User: The target is 3-carboxymuconate cyclase from Pseudomonas.

Target sequence: MVLEMTAQVAVFDYHDGVFKQTQLVDMKNKGVQEKNGGGALHTSPDGKFLYVTNRGDANQVVVFRIDQASGKLEEIQRRSLEGKEPREFAFDPTGKYMLFANQKSNQIVTVRRDPQSGKIGETVQKFDADSPSYLRFLTDK

Starting minibinder: MRIRVPVKLPDDEEPYELEITLGPPPPDRMVEVAGVEFRVDPNGSVEVLPFPDGSRRFLILLPN

Folding the sequences together gives this model.
């Protein structure tokens, strides 16, 4: 049995009960033998960008721009999440930051996000949390 | 186990409260999206975006 996990995103158009796959993208790093595993997938608040974490050995987030007419994904960035097993992430209430739960390195890593380009910038905070697996902001403001 | 942590980001005047699940994630759920039922984990493995013509786009993180 092969222990490798997949890290793929499928895009489907849905119309009148019919699914049609229009794209399949792979988050594997080219030319590298490593384990992969999809962690979490979320669109940006404005629906223009897609963020997907790859667990395993990569421990990265991959950022896609979503073509608003066709729905096709174009990769625009990938970067390390500076830890292990990014199981989940959340946007802060303003959308200008993202927080990643690195489950196996017991940390939350916060990065800057540019809402216009969708790109992730520098790490601005890290703090310890035991085996974090899910995040949500409690916004009653 | 869930904890709540104040998080103050560089641009914020006051902290926001972040709920963190420690240890095993919450169980999968059955979710209806656009009239279609999915079994999803709490990490958001399916997203749906509308097209202007009323059709829909599904973005699915495939399992093993």
């Amino acid at each position: 049995m092969v222990l490798e996990m997949t890290a793929q995103v499928a895009v489907f158009d849905y119309h009148d009960g019919v699914f049609k796959q229009t794209q399949l993208v792979d988050m594997k790093n080219k030319g590298v033998q490593e384990k992969n595993g999809g962690g979490a997938l979320h669109t940006s608040p404005d629906g223009k960008f897609l963020y997907v974490t790859n667990r395993g050995d990569a421990n990265q987030v991959v950022v896609f721009r979503i073509d608003q007419a066709s729905g096709k994904l174009e990769e625009i960035q990938r970067r390390s999440l500076e830890g292990k097993e990014p199981r989940e992430f959340a946007f802060d209430p303003t959308g200008k930051y993202m927080l990643f739960a690195n489950q196996k390195s017991n940390q939350i890593v916060t990065v800057r996000r540019d809402p216009q380009s969708g790109k992730i910038g520098e790490t601005v905070q890290k703090f310890d949390a035991d085996s974090p697996s899910y995040l949500r902001f409690l916004t009653d403001k | 186990m869930r904890i709540r942590v104040p998080v103050k980001l560089p641009d914020d005047e006051e902290p926001y409260e972040l709920e963190i699940t420690l240890g095993p994630p919450p169980p999968d759920r059955m979710v209806e999206v656009a009239g279609v039922e999915f079994r999803v984990d709490p990490n958001g493995s399916v997203e749906v975006l509308p097209f202007p013509d009323g059709s829909r786009r599904f973005l699915i993180l495939l399992p093993n």

Model: Every structure and binding effect here is inferred by computation, not measured.

User: Which way does affinity move with I20W and F58L in the binder?

Model: Downward, in the prediction. In the starting design, I20 on binder strand 2 nestles among target I108, F127, A129, P132 and L135, while F58 on strand 6 lies against target Y14 and F19. The new design cannot be placed reliably on the target. Tryptophan may be too bulky, or leucine a poor substitute for the ring, but the effects cannot be separated.

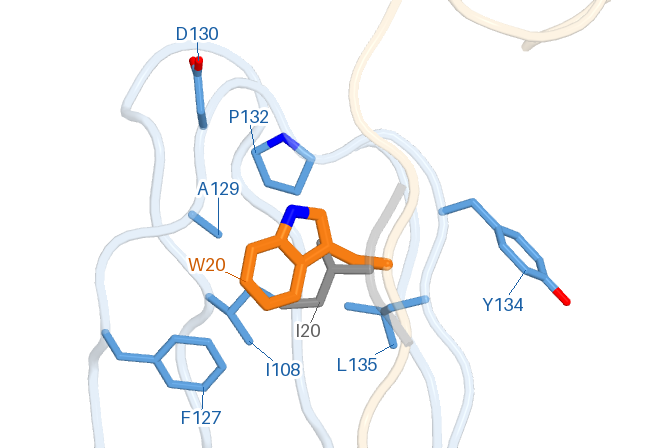
I20W near target I108, F127 and P132, with the old side chain gray, the new one orange and target residues blue. The close-ups each come from a single predicted structure, whose polar contacts are dashed; the description keeps to bonds found in a majority of the models.

User: Do Y16D and N43Q improve affinity?

Model: No, predicted affinity is steady, so neither is kept. On binder strand 2, D16 touches target P93 and F137 as the tyrosine does. Binder loop residue 43 stays against target R87 and E88, trading A40 for Y134 and a hydrogen bond to the S133 backbone, apparently an even exchange.

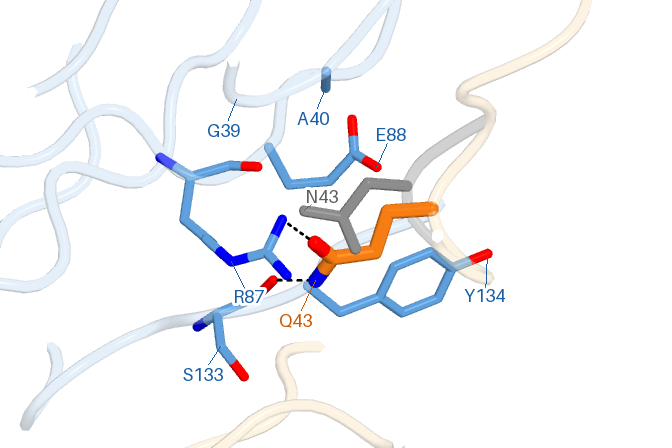
N43Q with target A40, R87, E88, S133 and Y134.

User: Do G23Q and L59D push affinity up or down?

Model: Down, as modelled. The backbone of binder loop residue G23 hydrogen-bonds to target S131 and S133, and L59 on strand 6 rests on target V11 and L50. No dependable structure emerges after the changes. A charge in that nonpolar patch is a plausible cause, though G23Q may contribute.

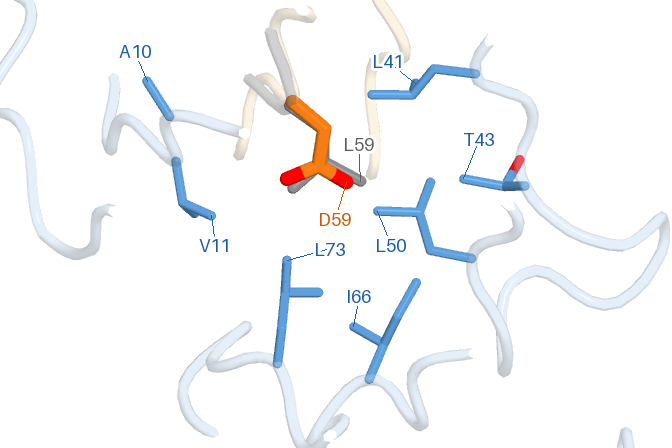
L59D with target V11, L41, L50, I66 and L73.

User: Briefly: G23Y and binding?

Model: No predicted effect, and glycine stays. Tyrosine keeps the backbone bond to target S131 and lies along R87, Q103 and S133, but loses the bond to S133. Binder L22 and P63 also lose contacts, so gains and losses may cancel.

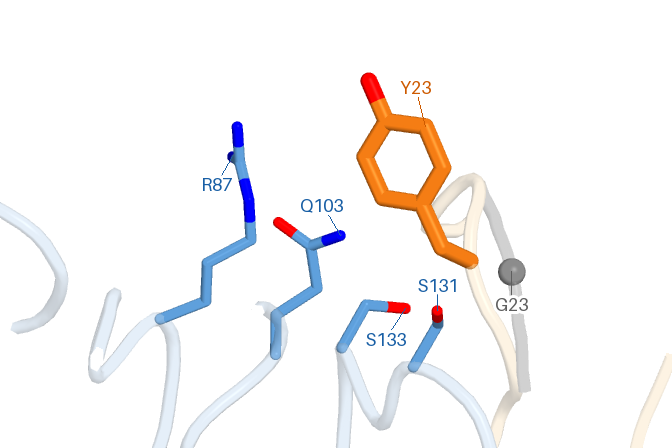
G23Y with target R87, Q103, S131 and S133.

User: Does the A34E design lose or gain affinity relative to the best design so far?

Model: It gains predicted affinity, and A34E is carried forward. This binder loop position only grazes target Y14 with either side chain, so the contacts do not explain the gain.

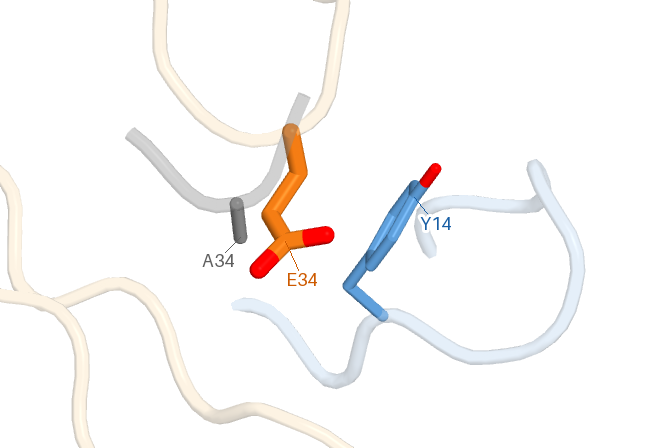
A34E beside target Y14.

User: Would Y16R with L59F disrupt binding?

Model: No, the pair enhances modelled binding, and both join A34E. Binder R16 keeps the contacts with target P93 and F137. Binder F59 still meets target V11 and L50 and also reaches L41, I66 and L73. Fuller filling of this hydrophobic pocket is a likely reason, although neither change is tested alone. Among shifts elsewhere, binder D12 is no longer near the like charge of target D92, while binder D11 loses its salt bridge to target R112.

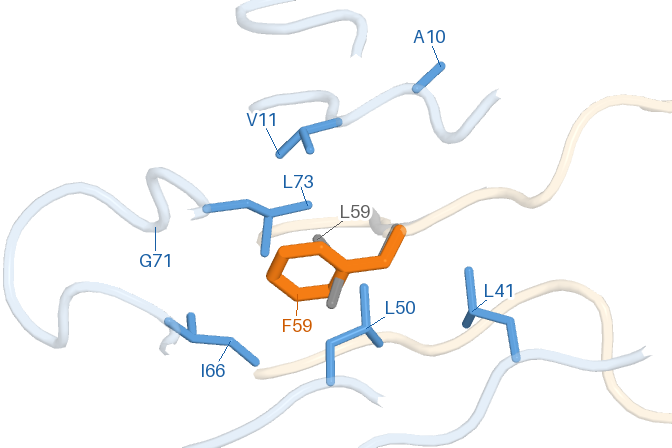
L59F with target V11, L41, L50, I66 and L73.

User: In which direction does L22E move affinity?

Model: Nowhere; computed affinity stays put, and leucine remains. On binder strand 2, L22 leans on target A129 and D130. Glutamate gives up A129 but hydrogen-bonds to the D130 backbone, suggesting that this spot need not be hydrophobic.

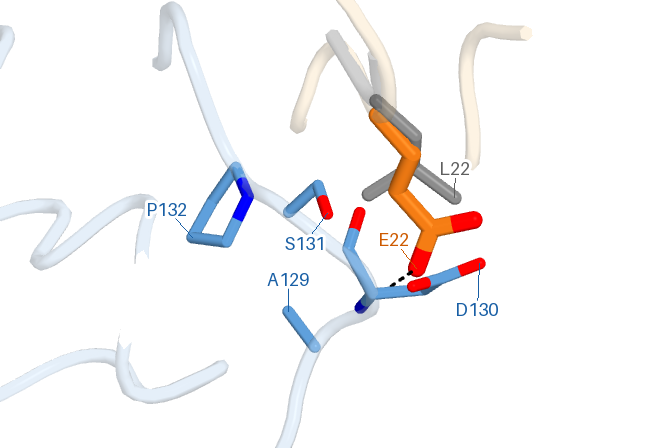
L22E with target A129 and D130.

User: Does E47N improve affinity?

Model: No, affinity is predicted to hold level, so E47 stays. From binder strand 5, glutamate hydrogen-bonds to target H42 and T43. Asparagine covers the same stretch and bonds to the backbone of target L41 and T43, so the charge seems dispensable.

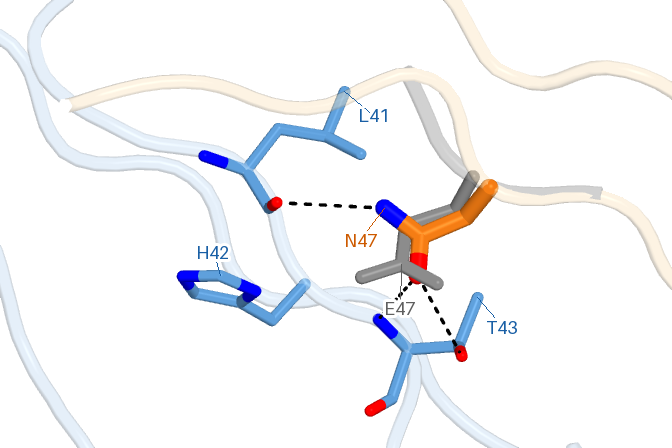
E47N with target L41, H42 and T43.

User: Does D53E send affinity up or down?

Model: Neither, going by the prediction, and it is not kept. Binder loop residue D53 just brushes target H15. E53 forms a hydrogen bond to it through the binder backbone, with no evident benefit.

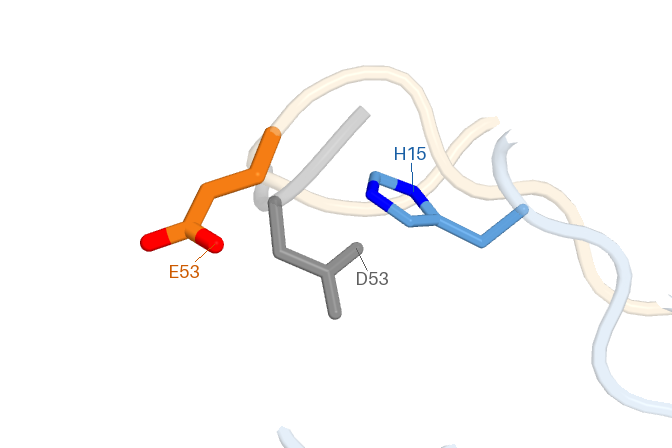
D53E beside target H15.

User: In short: L18D plus L49M, and binding?

Model: They impair predicted binding severely. L18 on binder strand 2 sits against target L99, L135, R136 and F137, whereas aspartate retains only F137. The strand appears to slip out of register: binder E19 now pairs with the backbone of target L138, and binder T21 with target R136. Binder R4, V7 and K8 lose contacts too. On strand 5, M49 keeps leucine's contacts with target T43 and G47 and adds I66. That points to the charge at 18, though it is not tested alone.

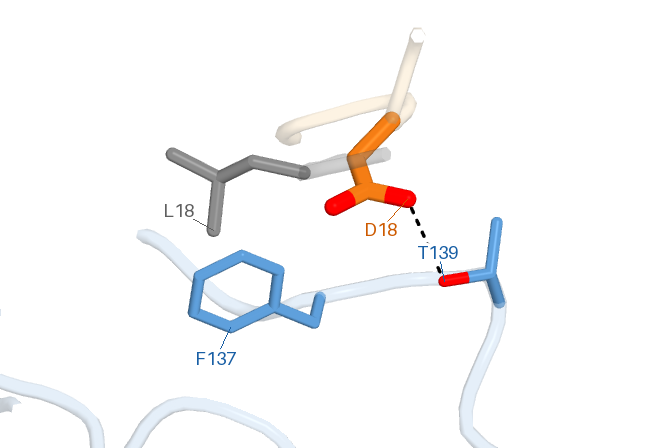
L18D near target F137 and T139, with the old binder laid onto the new pose.

User: Does the L61F design gain or lose affinity?

Model: It loses affinity in the model. L61 on binder strand 6 fits against target G38, G39, A40, L41 and V52. Phenylalanine leaves G39 and A40 for V9 and M27, and binder L62 loses its packing against target Q8. The ring probably suits this glycine-lined site less well, despite being hydrophobic.

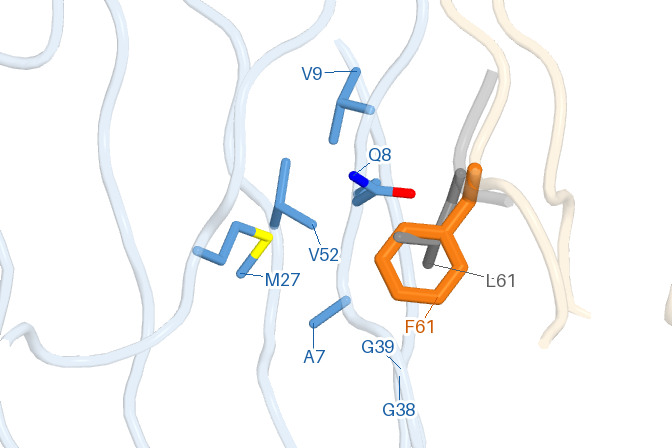
L61F with target V9, M27, G38, G39 and V52.

User: Would F51D disrupt binding?

Model: Yes, binding is expected to weaken. F51 on binder strand 5 covers target Q68, A69 and G71. Aspartate gives up those contacts and sits near the negative charge of target D13, which also loses contact with binder R57. Lost packing and repulsion could both matter.

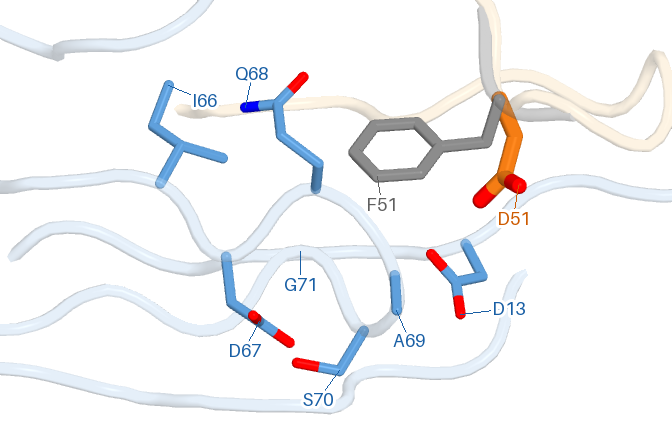
F51D with target D13, Q68, A69 and G71.

User: Where does affinity go with R4D?

Model: Nowhere, by the prediction, so R4 stays. On binder strand 1, arginine rests on target L138, which aspartate hardly reaches. That contact seems to contribute little.

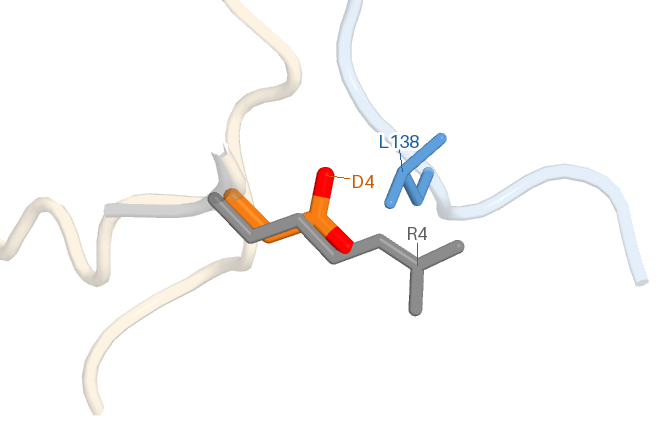
R4D beside target L138.

User: Is affinity improved by V36K?

Model: No, modelled affinity is steady, and valine remains. Either residue touches target F19 from binder strand 4, perhaps because lysine's hydrocarbon stem can stand in for valine.

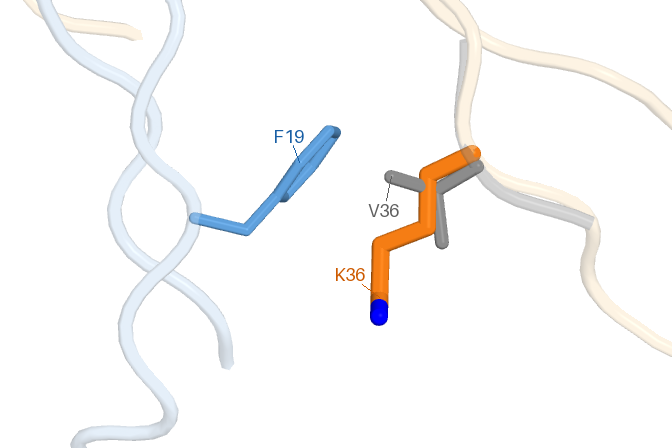
V36K beside target F19.

User: Does K8Y raise or lower affinity?

Model: Neither, as computed, and it is set aside. This binder loop residue hydrogen-bonds to target Q125 through its backbone, which tyrosine does too.

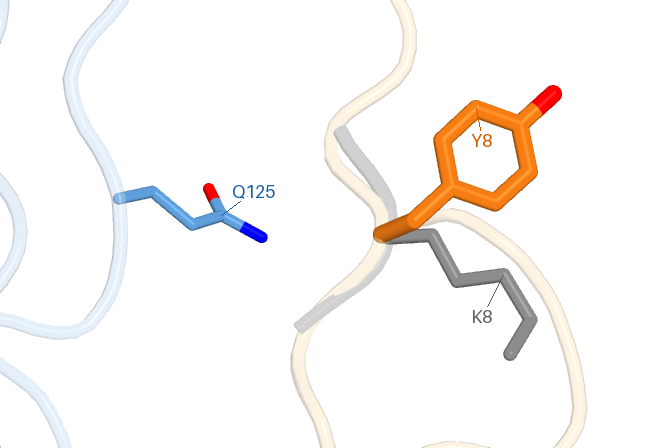
K8Y beside target Q125.

User: Briefly: K8R with N43D, and binding?

Model: No effect is predicted, and neither is kept. Binder R8 preserves the backbone bond to target Q125. In the best design so far, binder N43 only skims target A40 and R87, so probably little is lost when aspartate makes no lasting contact.

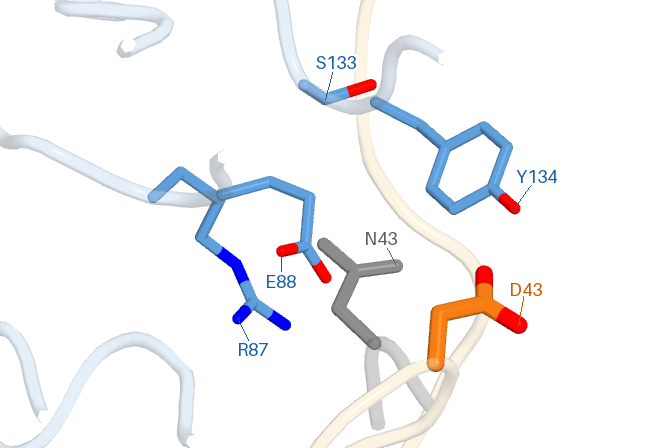
N43D with target R87, E88, S133 and Y134.

User: Does I60F lose or gain affinity against the best design so far?

Model: Neither gain nor loss is predicted, so isoleucine stays. On binder strand 6, both residues pair with the backbone of target A10 and lie against F12; the larger ring finds no new partner.

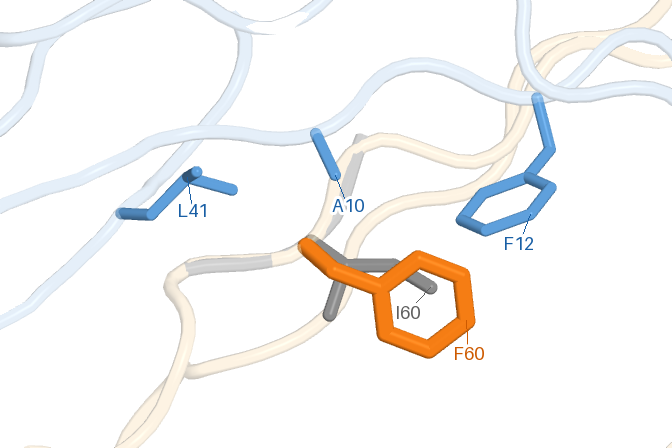
I60F with target A10, F12 and L41.

User: Would F58Y disrupt binding?

Model: No, it enhances predicted binding and is carried forward. Tyrosine keeps the backbone pairing with target F12 and the contacts with Y14 and F19. Meanwhile, binder V33 gains contact with target F19, and binder F38 with target F12. The binder may close more snugly around this aromatic patch; the added hydroxyl shows no hydrogen bond to the target.

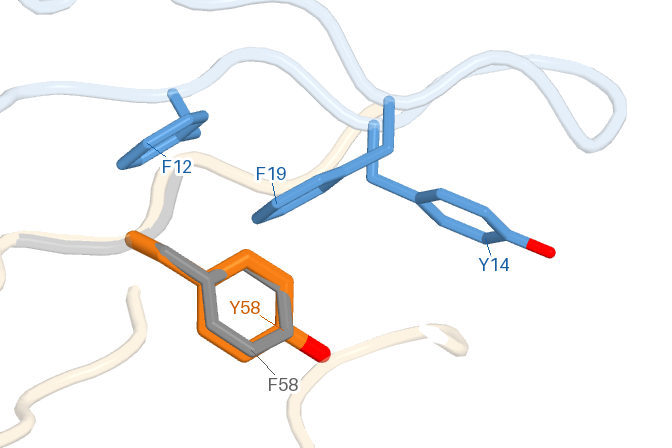
F58Y with target F12, Y14 and F19.

User: Which way does affinity move with I20S?

Model: Sharply downward, in the prediction. Binder I20 fills the space between target I108, F127 and P132. Serine exchanges that packing for a hydrogen bond to the backbone of target Y134, and binder L22 loses touch with target A129. The polar bond presumably cannot repay the loss of a hydrophobic anchor.

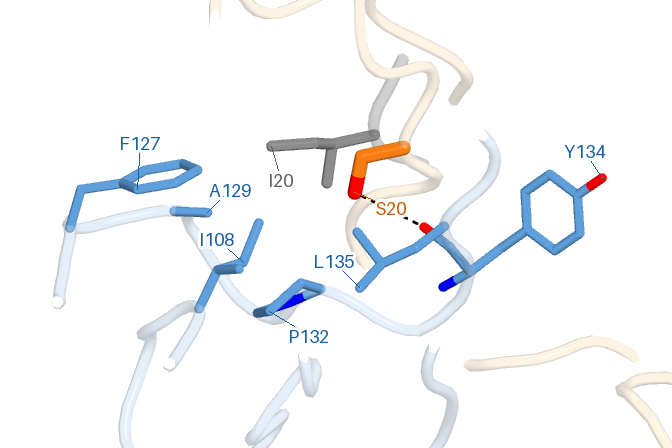
I20S with target I108, F127, P132 and Y134.

User: Which design is best overall?

Model: The one carrying Y16R, A34E, F58Y and L59F, which is predicted to bind far better than the start and has a confidently modelled interface.

Final sequence: MRIRVPVKLPDDEEPRELEITLGPPPPDRMVEVEGVEFRVDPNGSVEVLPFPDGSRRYFILLPN

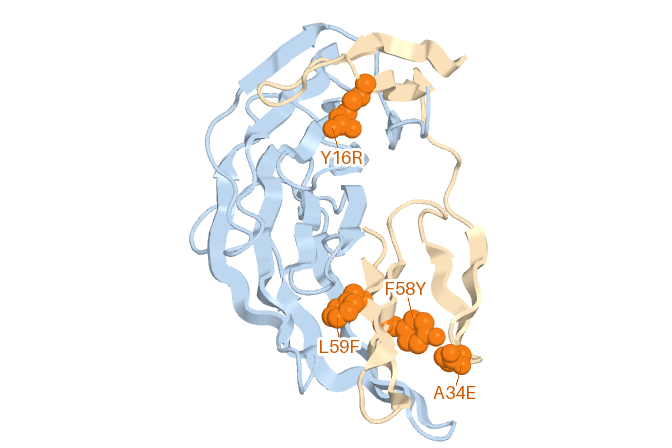
The whole final complex, with the target pale blue, the binder pale orange and side chains that differ from the start as orange spheres.

User: What does this target want from a binder?

Model: The predictions favor backbone pairing backed by well-fitted hydrophobic side chains, with binder strand 2 running along target S133 to L138 and strand 6 along target Q8 to Y14.

On strand 2, they favor leucine at 18, against target L99, L135 and F137, and isoleucine at 20, against target I108, F127 and P132. On strand 6, they favor tyrosine at 58, beside target Y14 and F19, probably phenylalanine at 59, in the pocket of target V11, L50, I66 and L73, and leucine at 61. Phenylalanine suits binder position 51, and glutamate helps at 34 for unclear reasons. Binder positions 4, 8, 22, 36, 43, 47, 53 and 60 tolerate the changes tried without improving.

Avoid serine at binder position 20, phenylalanine at 61 and aspartate at 51, near target D13. Paired changes also argue, less directly, against aspartate at 18 or 59, tryptophan at 20 and leucine at 58. Overall, the predictions favor keeping the anchors hydrophobic and enlarging them only where the target has room.